Designing a minibinder against TsaE

The target is TsaE from Candidatus Wildermuthbacteria, a protein involved in making the tRNA modification threonylcarbamoyladenosine. Its site combines a loop rich in hydrophobic residues, a lysine-bearing strand, and a basic loop leading into a helix.

Target sequence: MKKSIHSSSYKATQRIAKELAQTILKSPKRKGALVLALKGELGAGKTTFVQGLVKGLGIKENVLSPTFLIIKKYKIQDAKYKLQNLYHIDCYRLKSPGELLQLGWKEIIADPNNVVVVEWADHVKSIIPKDAVWLSFFHVRKQPKVRTIVITIPSRGTKL

Starting sequence of the 82-residue binder: DDQIILIKMPLDEESGEVGELEMRLRIPPGKKAEEKYDKVQEELERIIEESGGDEKEIIRRVRELAKKYGVKLTIRYTPLEQ

Structure prediction before any mutation:
Amino acid sequence: MKKSIHSSSYKATQRIAKELAQTILKSPKRKGALVLALKGELGAGKTTFVQGLVKGLGIKENVLSPTFLIIKKYKIQDAKYKLQNLYHIDCYRLKSPGELLQLGWKEIIADPNNVVVVEWADHVKSIIPKDAVWLSFFHVRKQPKVRTIVITIPSRGTKL
Amino acid sequence: DDQIILIKMPLDEESGEVGELEMRLRIPPGKKAEEKYDKVQEELERIIEESGGDEKEIIRRVRELAKKYGVKLTIRYTPLEQ
């Protein structure tokens, strides 16, 4: 399934992500982690989306893109939900999927208690699970605050 | 089964980016490995934020951090290809 959403501002992008987070928290248990694979040009709203996602999961820490620290692990502290961790991964500076594999990628995505959000996921596309949800971020010509977010949900295995 | 924390930073001079600093911290498996990973990650984020891109200061503090937690640190510099 493919869904296109217009976002009029950074706050609208965060609200979209917060609503997705609330859906994720109420979703049935999966066999592995939910992987949100983000792609788009620099400044297209990927990190803004993650900020909204983190807030929607009830995480109070400030979110910066972990460009230098490739993987940032956040604890989801609300015990009534099935999820335990959010992993925020930024692949901008990775030279190959092999570098991410060395960081415990397979173990992270095998754990159904994890949600994984990957910025620059197209840099490691070959190791992104087939049941990942892809989010593509686009600028809109002559509308500098507007973004188009295209959400691609695979036809089986993923429920949002 | 070591958990690895990877840091990649650009190295800049007046002319622009000249290379990349790579640091790897290896946390051996054990009962407290996850807790140690979390504490090391938290302190690494603080070091990066406080040092304002000063790579010498970052390396110095990361070496101290690695000693504090008894984790193995490797450091590699890669110049930009031209």

All structures and binding effects described here are computed, not measured.

The binder's first strand makes backbone hydrogen bonds with target Phe68 and Ile70. Its second strand faces target Arg93, Lys95, Glu99 and Gln102, while its first helix lies along target Leu69, Lys72, Lys73 and Lys75. Each mutant is made from the baseline, the best design so far, and compared with it. Replaced residues always belong to the binder.

The first mutant has isoleucine in place of Thr78, a third-strand residue that only grazes target Lys95. The replacement is predicted to be neutral and is not kept. Isoleucine makes equally little contact, which probably explains the indifference, although binder Lys8 loses its hydrogen bond to the backbone of target Arg93.

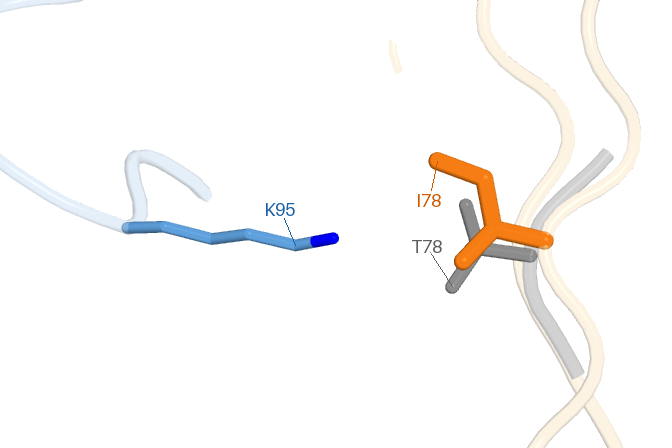
Isoleucine in place of Thr78 near target Lys95, with the old side chain gray, the new one orange and target residues blue. The close-ups each come from a single predicted structure, whose polar contacts are dashed; some don't hold up in repeat predictions, and the text doesn't count them.

Next come phenylalanine in place of Glu22 and tyrosine in place of Arg24, both on the second strand. Glu22 sits near the like charge of target Glu99, while Arg24 forms a salt bridge with that glutamate and a hydrogen bond with target Gln102. The predicted effect is strongly negative. No reliable bound arrangement emerges. Two aromatic rings may suit this polar patch poorly, but their effects cannot be separated.

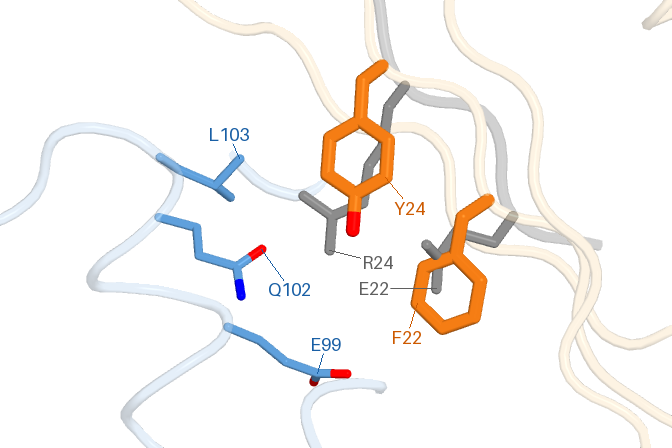
Phenylalanine in place of Glu22 and tyrosine in place of Arg24, with target Glu99, Gln102 and Leu103.

On the same strand, consider arginine in place of Glu20, which forms salt bridges with target Arg93 and Lys95. This is predicted to be highly deleterious. Arg20 finds no lasting partner, binder Glu17 loses its bridge to target Arg93, and binder Arg24 loses its bond to target Gln102. The likely cause is a positive charge facing an already positive loop.

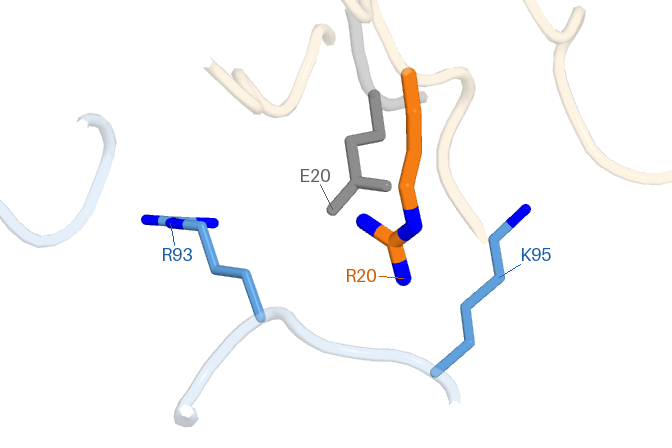
Arginine in place of Glu20, with target Arg93 and Lys95.

Another mutant puts lysine in place of Arg24, the partner of target Glu99 and Gln102. Its predicted effect is neutral, so the baseline stands. Lysine keeps the hydrogen bond but not the salt bridge, suggesting that the bridge is dispensable. Elsewhere, packing on target Leu69 increases, while the backbone bond to target Ile70 is lost.

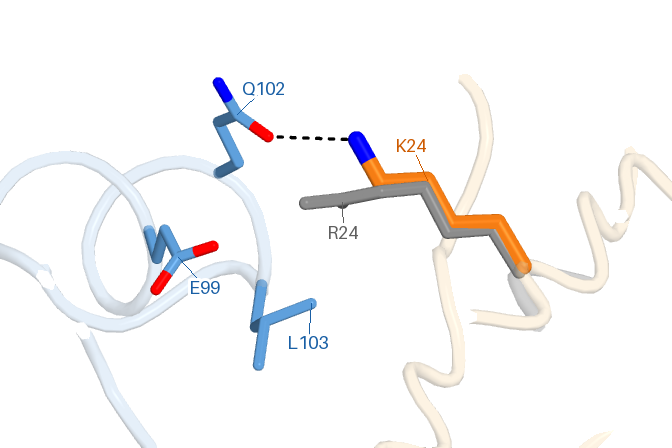
Lysine in place of Arg24, with target Glu99, Gln102 and Leu103.

Now take histidine in place of Leu6 together with aspartate in place of Glu17. Leu6, on the first strand, pairs with the backbone of target Ile70 and rests against that residue and target Leu103; Glu17 reaches from a loop to target Arg93. The pair is predicted to be severely deleterious, and the binder cannot be placed with confidence. Histidine may be too polar for the hydrophobic patch, or aspartate too short for the bridge.

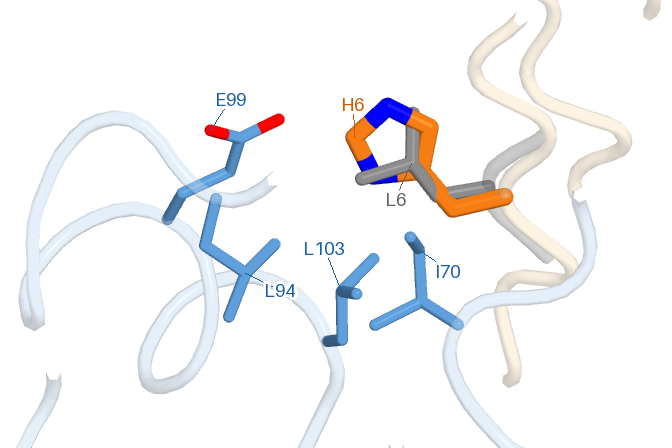
Histidine in place of Leu6, with target Ile70, Leu94, Glu99 and Leu103.

The next replacement is asparagine in place of Lys8. This first-strand lysine hydrogen-bonds to the backbones of target Phe68 and Arg93, lies against target Ile70 and Arg93, and pairs its charge with target Glu99. The predicted effect is large and negative, with no dependable model of the complex. A short, neutral side chain probably cannot reach the same partners or complement the glutamate.

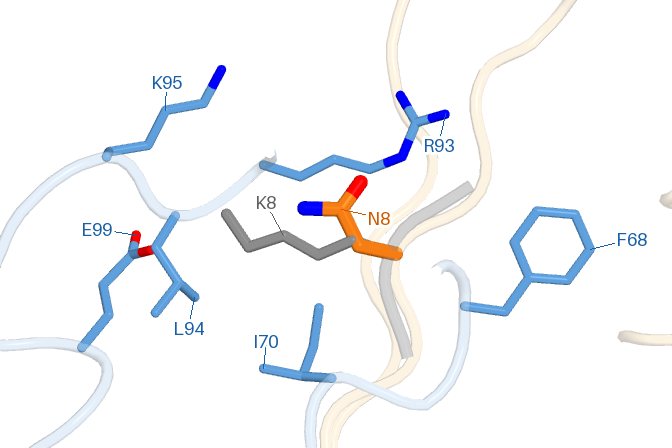
Asparagine in place of Lys8, with target residues including Phe68, Arg93 and Glu99.

Isoleucine in place of Leu6 is then combined with histidine in place of Lys8. Both original residues touch target Ile70 and supply the strand's backbone pairing. This mutant is predicted to be strongly deleterious, and its docking is uncertain. Histidine lacks lysine's reach and reliable charge, while isoleucine branches closer to the backbone than leucine; either could be responsible.

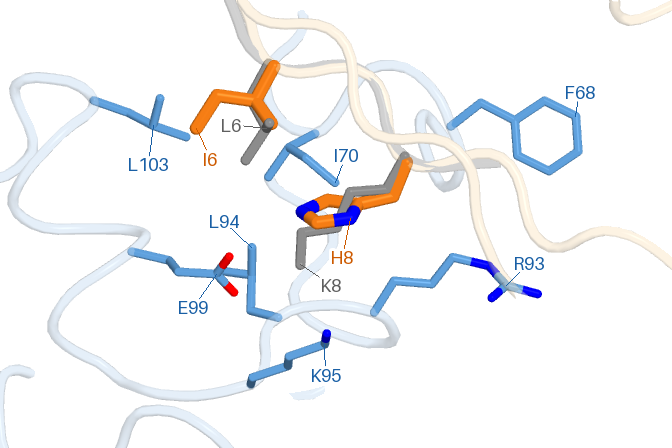
Isoleucine in place of Leu6 and histidine in place of Lys8, overlaid on the baseline's pose near target Ile70, Arg93, Glu99 and Leu103.

Further along the strand comes phenylalanine in place of Pro10, whose ring nestles against target Phe68 and Arg93. The predicted effect is sharply negative. There is no trustworthy complex to inspect, but the larger ring may not fit, or proline's backbone constraint may be needed.

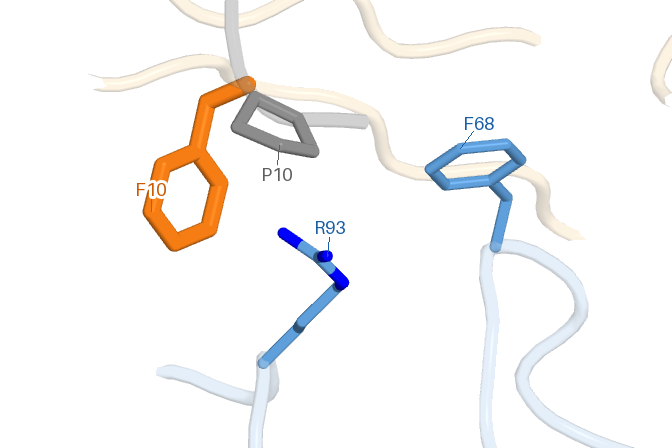
Phenylalanine in place of Pro10, with target Phe68 and Arg93.

Tyrosine in place of Pro10 alters the same contact with target Phe68 and Arg93. It too is predicted to be highly deleterious, leaving the binder's position unresolved. An added hydroxyl apparently does not make up for exchanging a compact, rigid residue for an aromatic one.

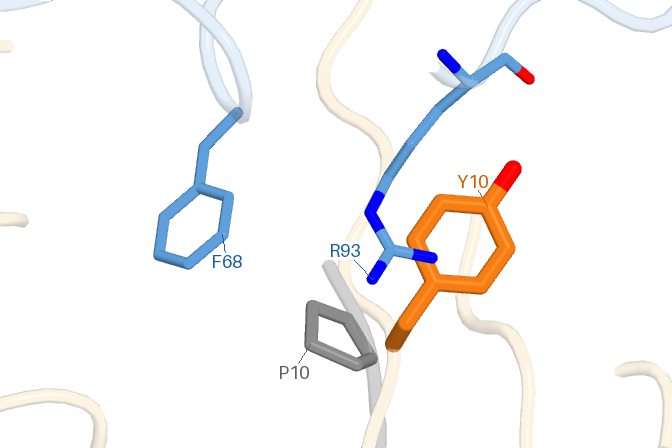
Tyrosine in place of Pro10, overlaid on the baseline's pose beside target Phe68 and Arg93.

The following mutant has arginine in place of Lys8, the residue linking target Phe68, Ile70, Arg93 and Glu99. The predicted effect is positive, and this becomes the baseline. Arg8 retains the hydrogen bonds and the salt bridge, and now lies against target Lys95 instead of Ile70. Binder Leu44 gains contact with target Leu69, although some interactions lapse, including binder Leu6's backbone bond and binder Glu20's bridge to target Arg93. Arginine's long side chain and broad charged tip plausibly fit this stretch better.

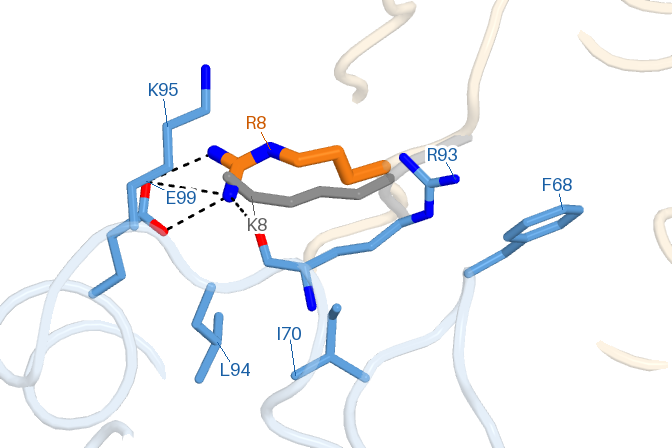
Arginine in place of Lys8, with target Phe68, Ile70, Arg93, Leu94, Lys95 and Glu99.

Methionine in place of Leu6 comes next, along with valine in place of Tyr77. Leu6 touches target Ile70 and Leu103, whereas Tyr77, on the third strand, has no consistent target contact. Together they are predicted to be beneficial, and both join the baseline. Met6 contacts target Leu103, and Val77 stays off the interface. Binder Gln41 regains a hydrogen bond to the backbone of target Lys73, while binder Arg24 loses its salt bridge. These contacts do not clearly explain the gain, and neither replacement can be credited alone.

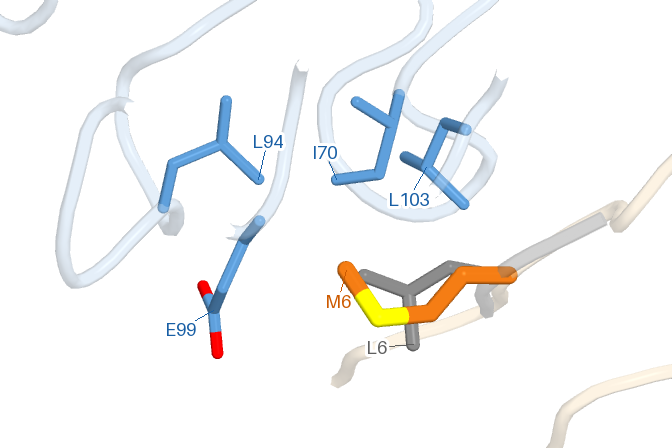
Methionine in place of Leu6, with target Ile70, Leu94, Glu99 and Leu103.

On the first helix, consider methionine in place of Glu45, which lies against target Lys72 and forms a salt bridge with it. The predicted effect is negligible, so glutamate stays. Methionine touches target Leu69 and Lys72, and this nonpolar contact may roughly repay the lost charge pair.

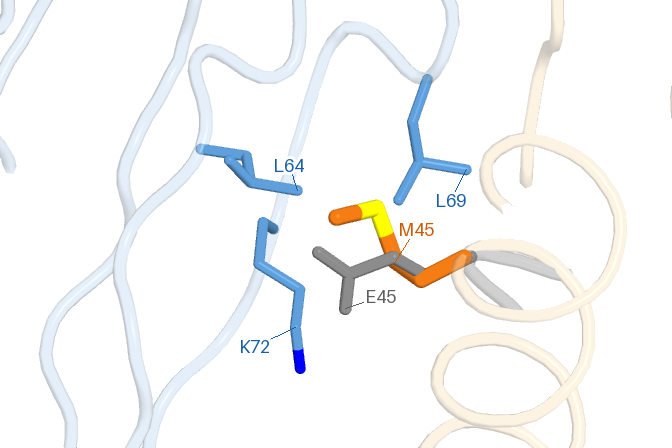
Methionine in place of Glu45, with target Leu64, Leu69 and Lys72.

Next is tryptophan in place of Arg8, which runs alongside target Arg93 and Lys95 and pairs with target Glu99. The replacement is predicted to be severely deleterious, and no convincing complex results. Like asparagine and histidine, tryptophan lacks a flexible chain ending in a firm positive charge, which may be what this position requires.

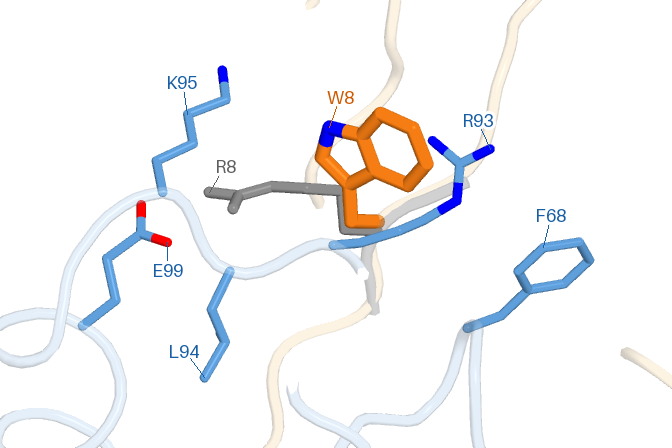
Tryptophan in place of Arg8, overlaid on the baseline's pose near target Phe68, Arg93, Lys95 and Glu99.

Aspartate in place of Pro10 revisits the contact with target Phe68 and Arg93. Here the predicted effect is strongly negative. Aspartate does form a salt bridge with target Arg93, but the proline's packing disappears, as does that of binder Arg8 against the same arginine. Taken with the aromatic mutants, this suggests that proline's shape matters more than an extra charge pair.

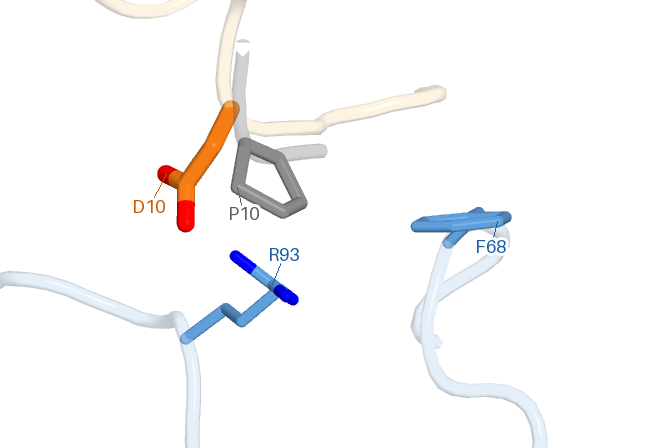
Aspartate in place of Pro10, with target Phe68 and Arg93.

Another mutant carries aspartate in place of Tyr37, a first-helix residue that leans on target Lys73. It is predicted to be deleterious. Asp37 makes no stable contact, and binder Gln41 loses its bond to that lysine's backbone. A ring can cover lysine's hydrocarbon stem, whereas aspartate is probably too short to reach its charge.

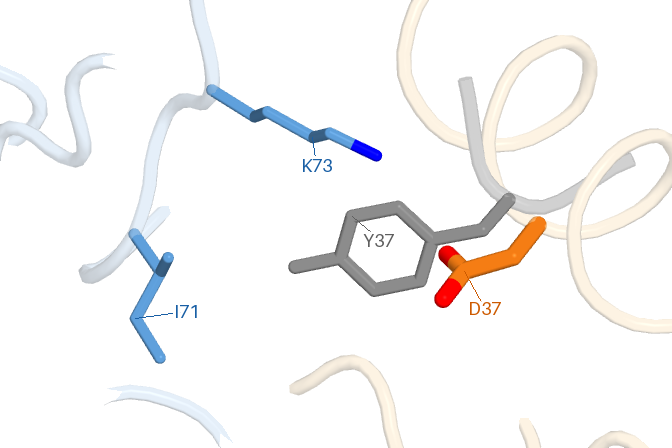
Aspartate in place of Tyr37, with target Ile71 and Lys73.

Then comes asparagine in place of Glu20, which in this baseline forms a salt bridge with target Lys95. The predicted effect is negative. Asparagine loses the bridge and merely brushes target Arg93. Since both removing and reversing the charge carry a cost, the basic loop appears to favor an acid here.

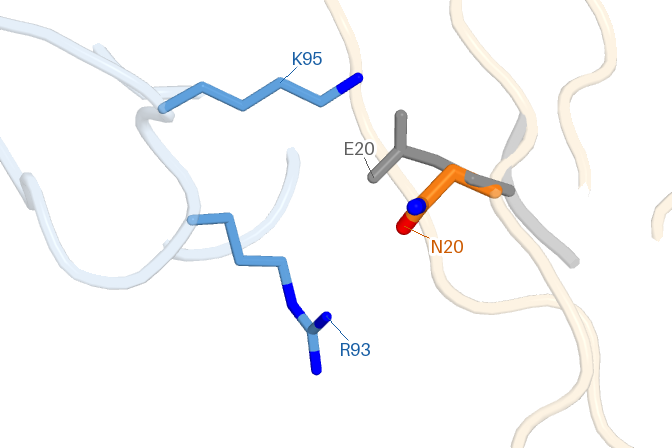
Asparagine in place of Glu20, with target Arg93 and Lys95.

Now take tyrosine in place of Leu44, which sits on the first helix against target Leu69. This is predicted to be beneficial and enters the baseline. Tyrosine keeps that contact, extends to target Thr67 and hydrogen-bonds to its backbone. Binder Met6 gains packing and a backbone bond with target Ile70, and binder Ile7 meets target Phe68, though a few helix contacts are lost. A ring tipped with a hydroxyl likely suits a loop offering both nonpolar surface and exposed backbone.

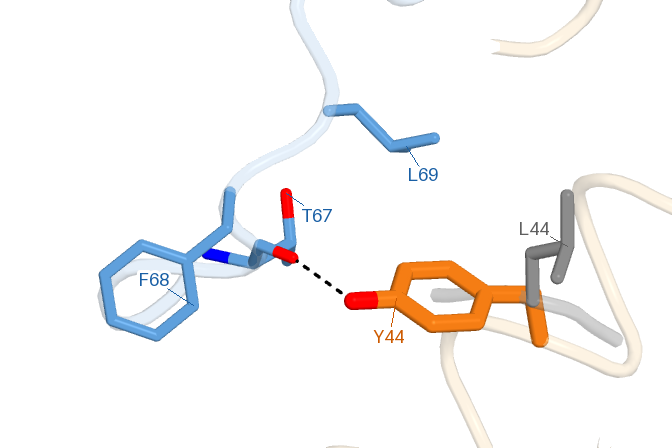
Tyrosine in place of Leu44, with target Thr67, Phe68 and Leu69.

On the same helix, asparagine in place of Gln41 is paired with arginine in place of Glu45. Gln41 touches target Lys72 and Lys73 and bonds to the latter's backbone; Glu45 touches target Leu69 and bridges to target Lys72, near target Glu61. The predicted effect is heavily negative, with no well-defined binding mode. Asparagine may fall short of the backbone and arginine may repel the lysine, but neither is tested alone.

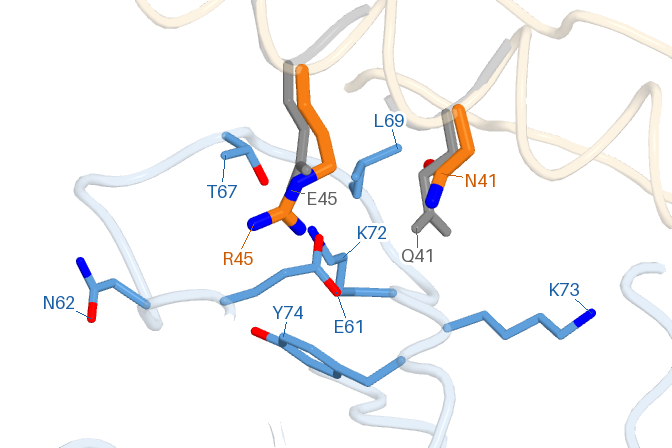
Asparagine in place of Gln41 and arginine in place of Glu45, overlaid on the baseline's pose near target Glu61, Leu69, Lys72 and Lys73.

The best design therefore carries Met6, Arg8, Tyr44 and Val77. Relative to the start, their combined predicted effect is strongly positive, and the interface is modelled with confidence.

Final sequence: DDQIIMIRMPLDEESGEVGELEMRLRIPPGKKAEEKYDKVQEEYERIIEESGGDEKEIIRRVRELAKKYGVKLTIRVTPLEQ

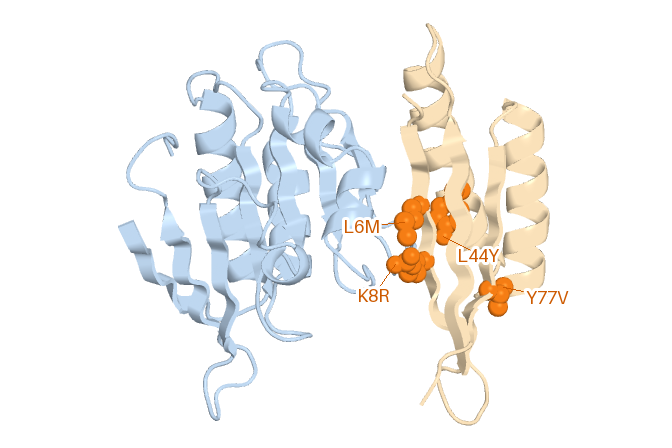
The final complex, with the target pale blue, the binder pale orange and side chains that differ from the start as orange spheres.

Against this target, the predictions favor a binder strand that pairs with the backbone of target Phe68 and Ile70. Along it, they favor a long positive side chain at position 8, preferably arginine, facing target Glu99, and proline at 10. Position 6 accommodates leucine or methionine against target Leu103, with methionine tested only alongside Val77. On the neighboring strand, glutamate at 20 complements the target's basic loop.

On the binder's helix, the predictions favor tyrosine at 37 against target Lys73 and tyrosine at 44 against target Thr67 and Leu69. Binder Gln41 and Glu45 remain beside the target's lysines, although methionine is tolerated at 45, as is lysine at 24 on the second strand. The replacements to avoid are uncharged residues at 8, aromatics or aspartate at 10, loss of the acid at 20, and aspartate at 37. Also disfavored, though only as pairs, are aromatics at 22 and 24, histidine at 6 with aspartate at 17, and asparagine at 41 with arginine at 45.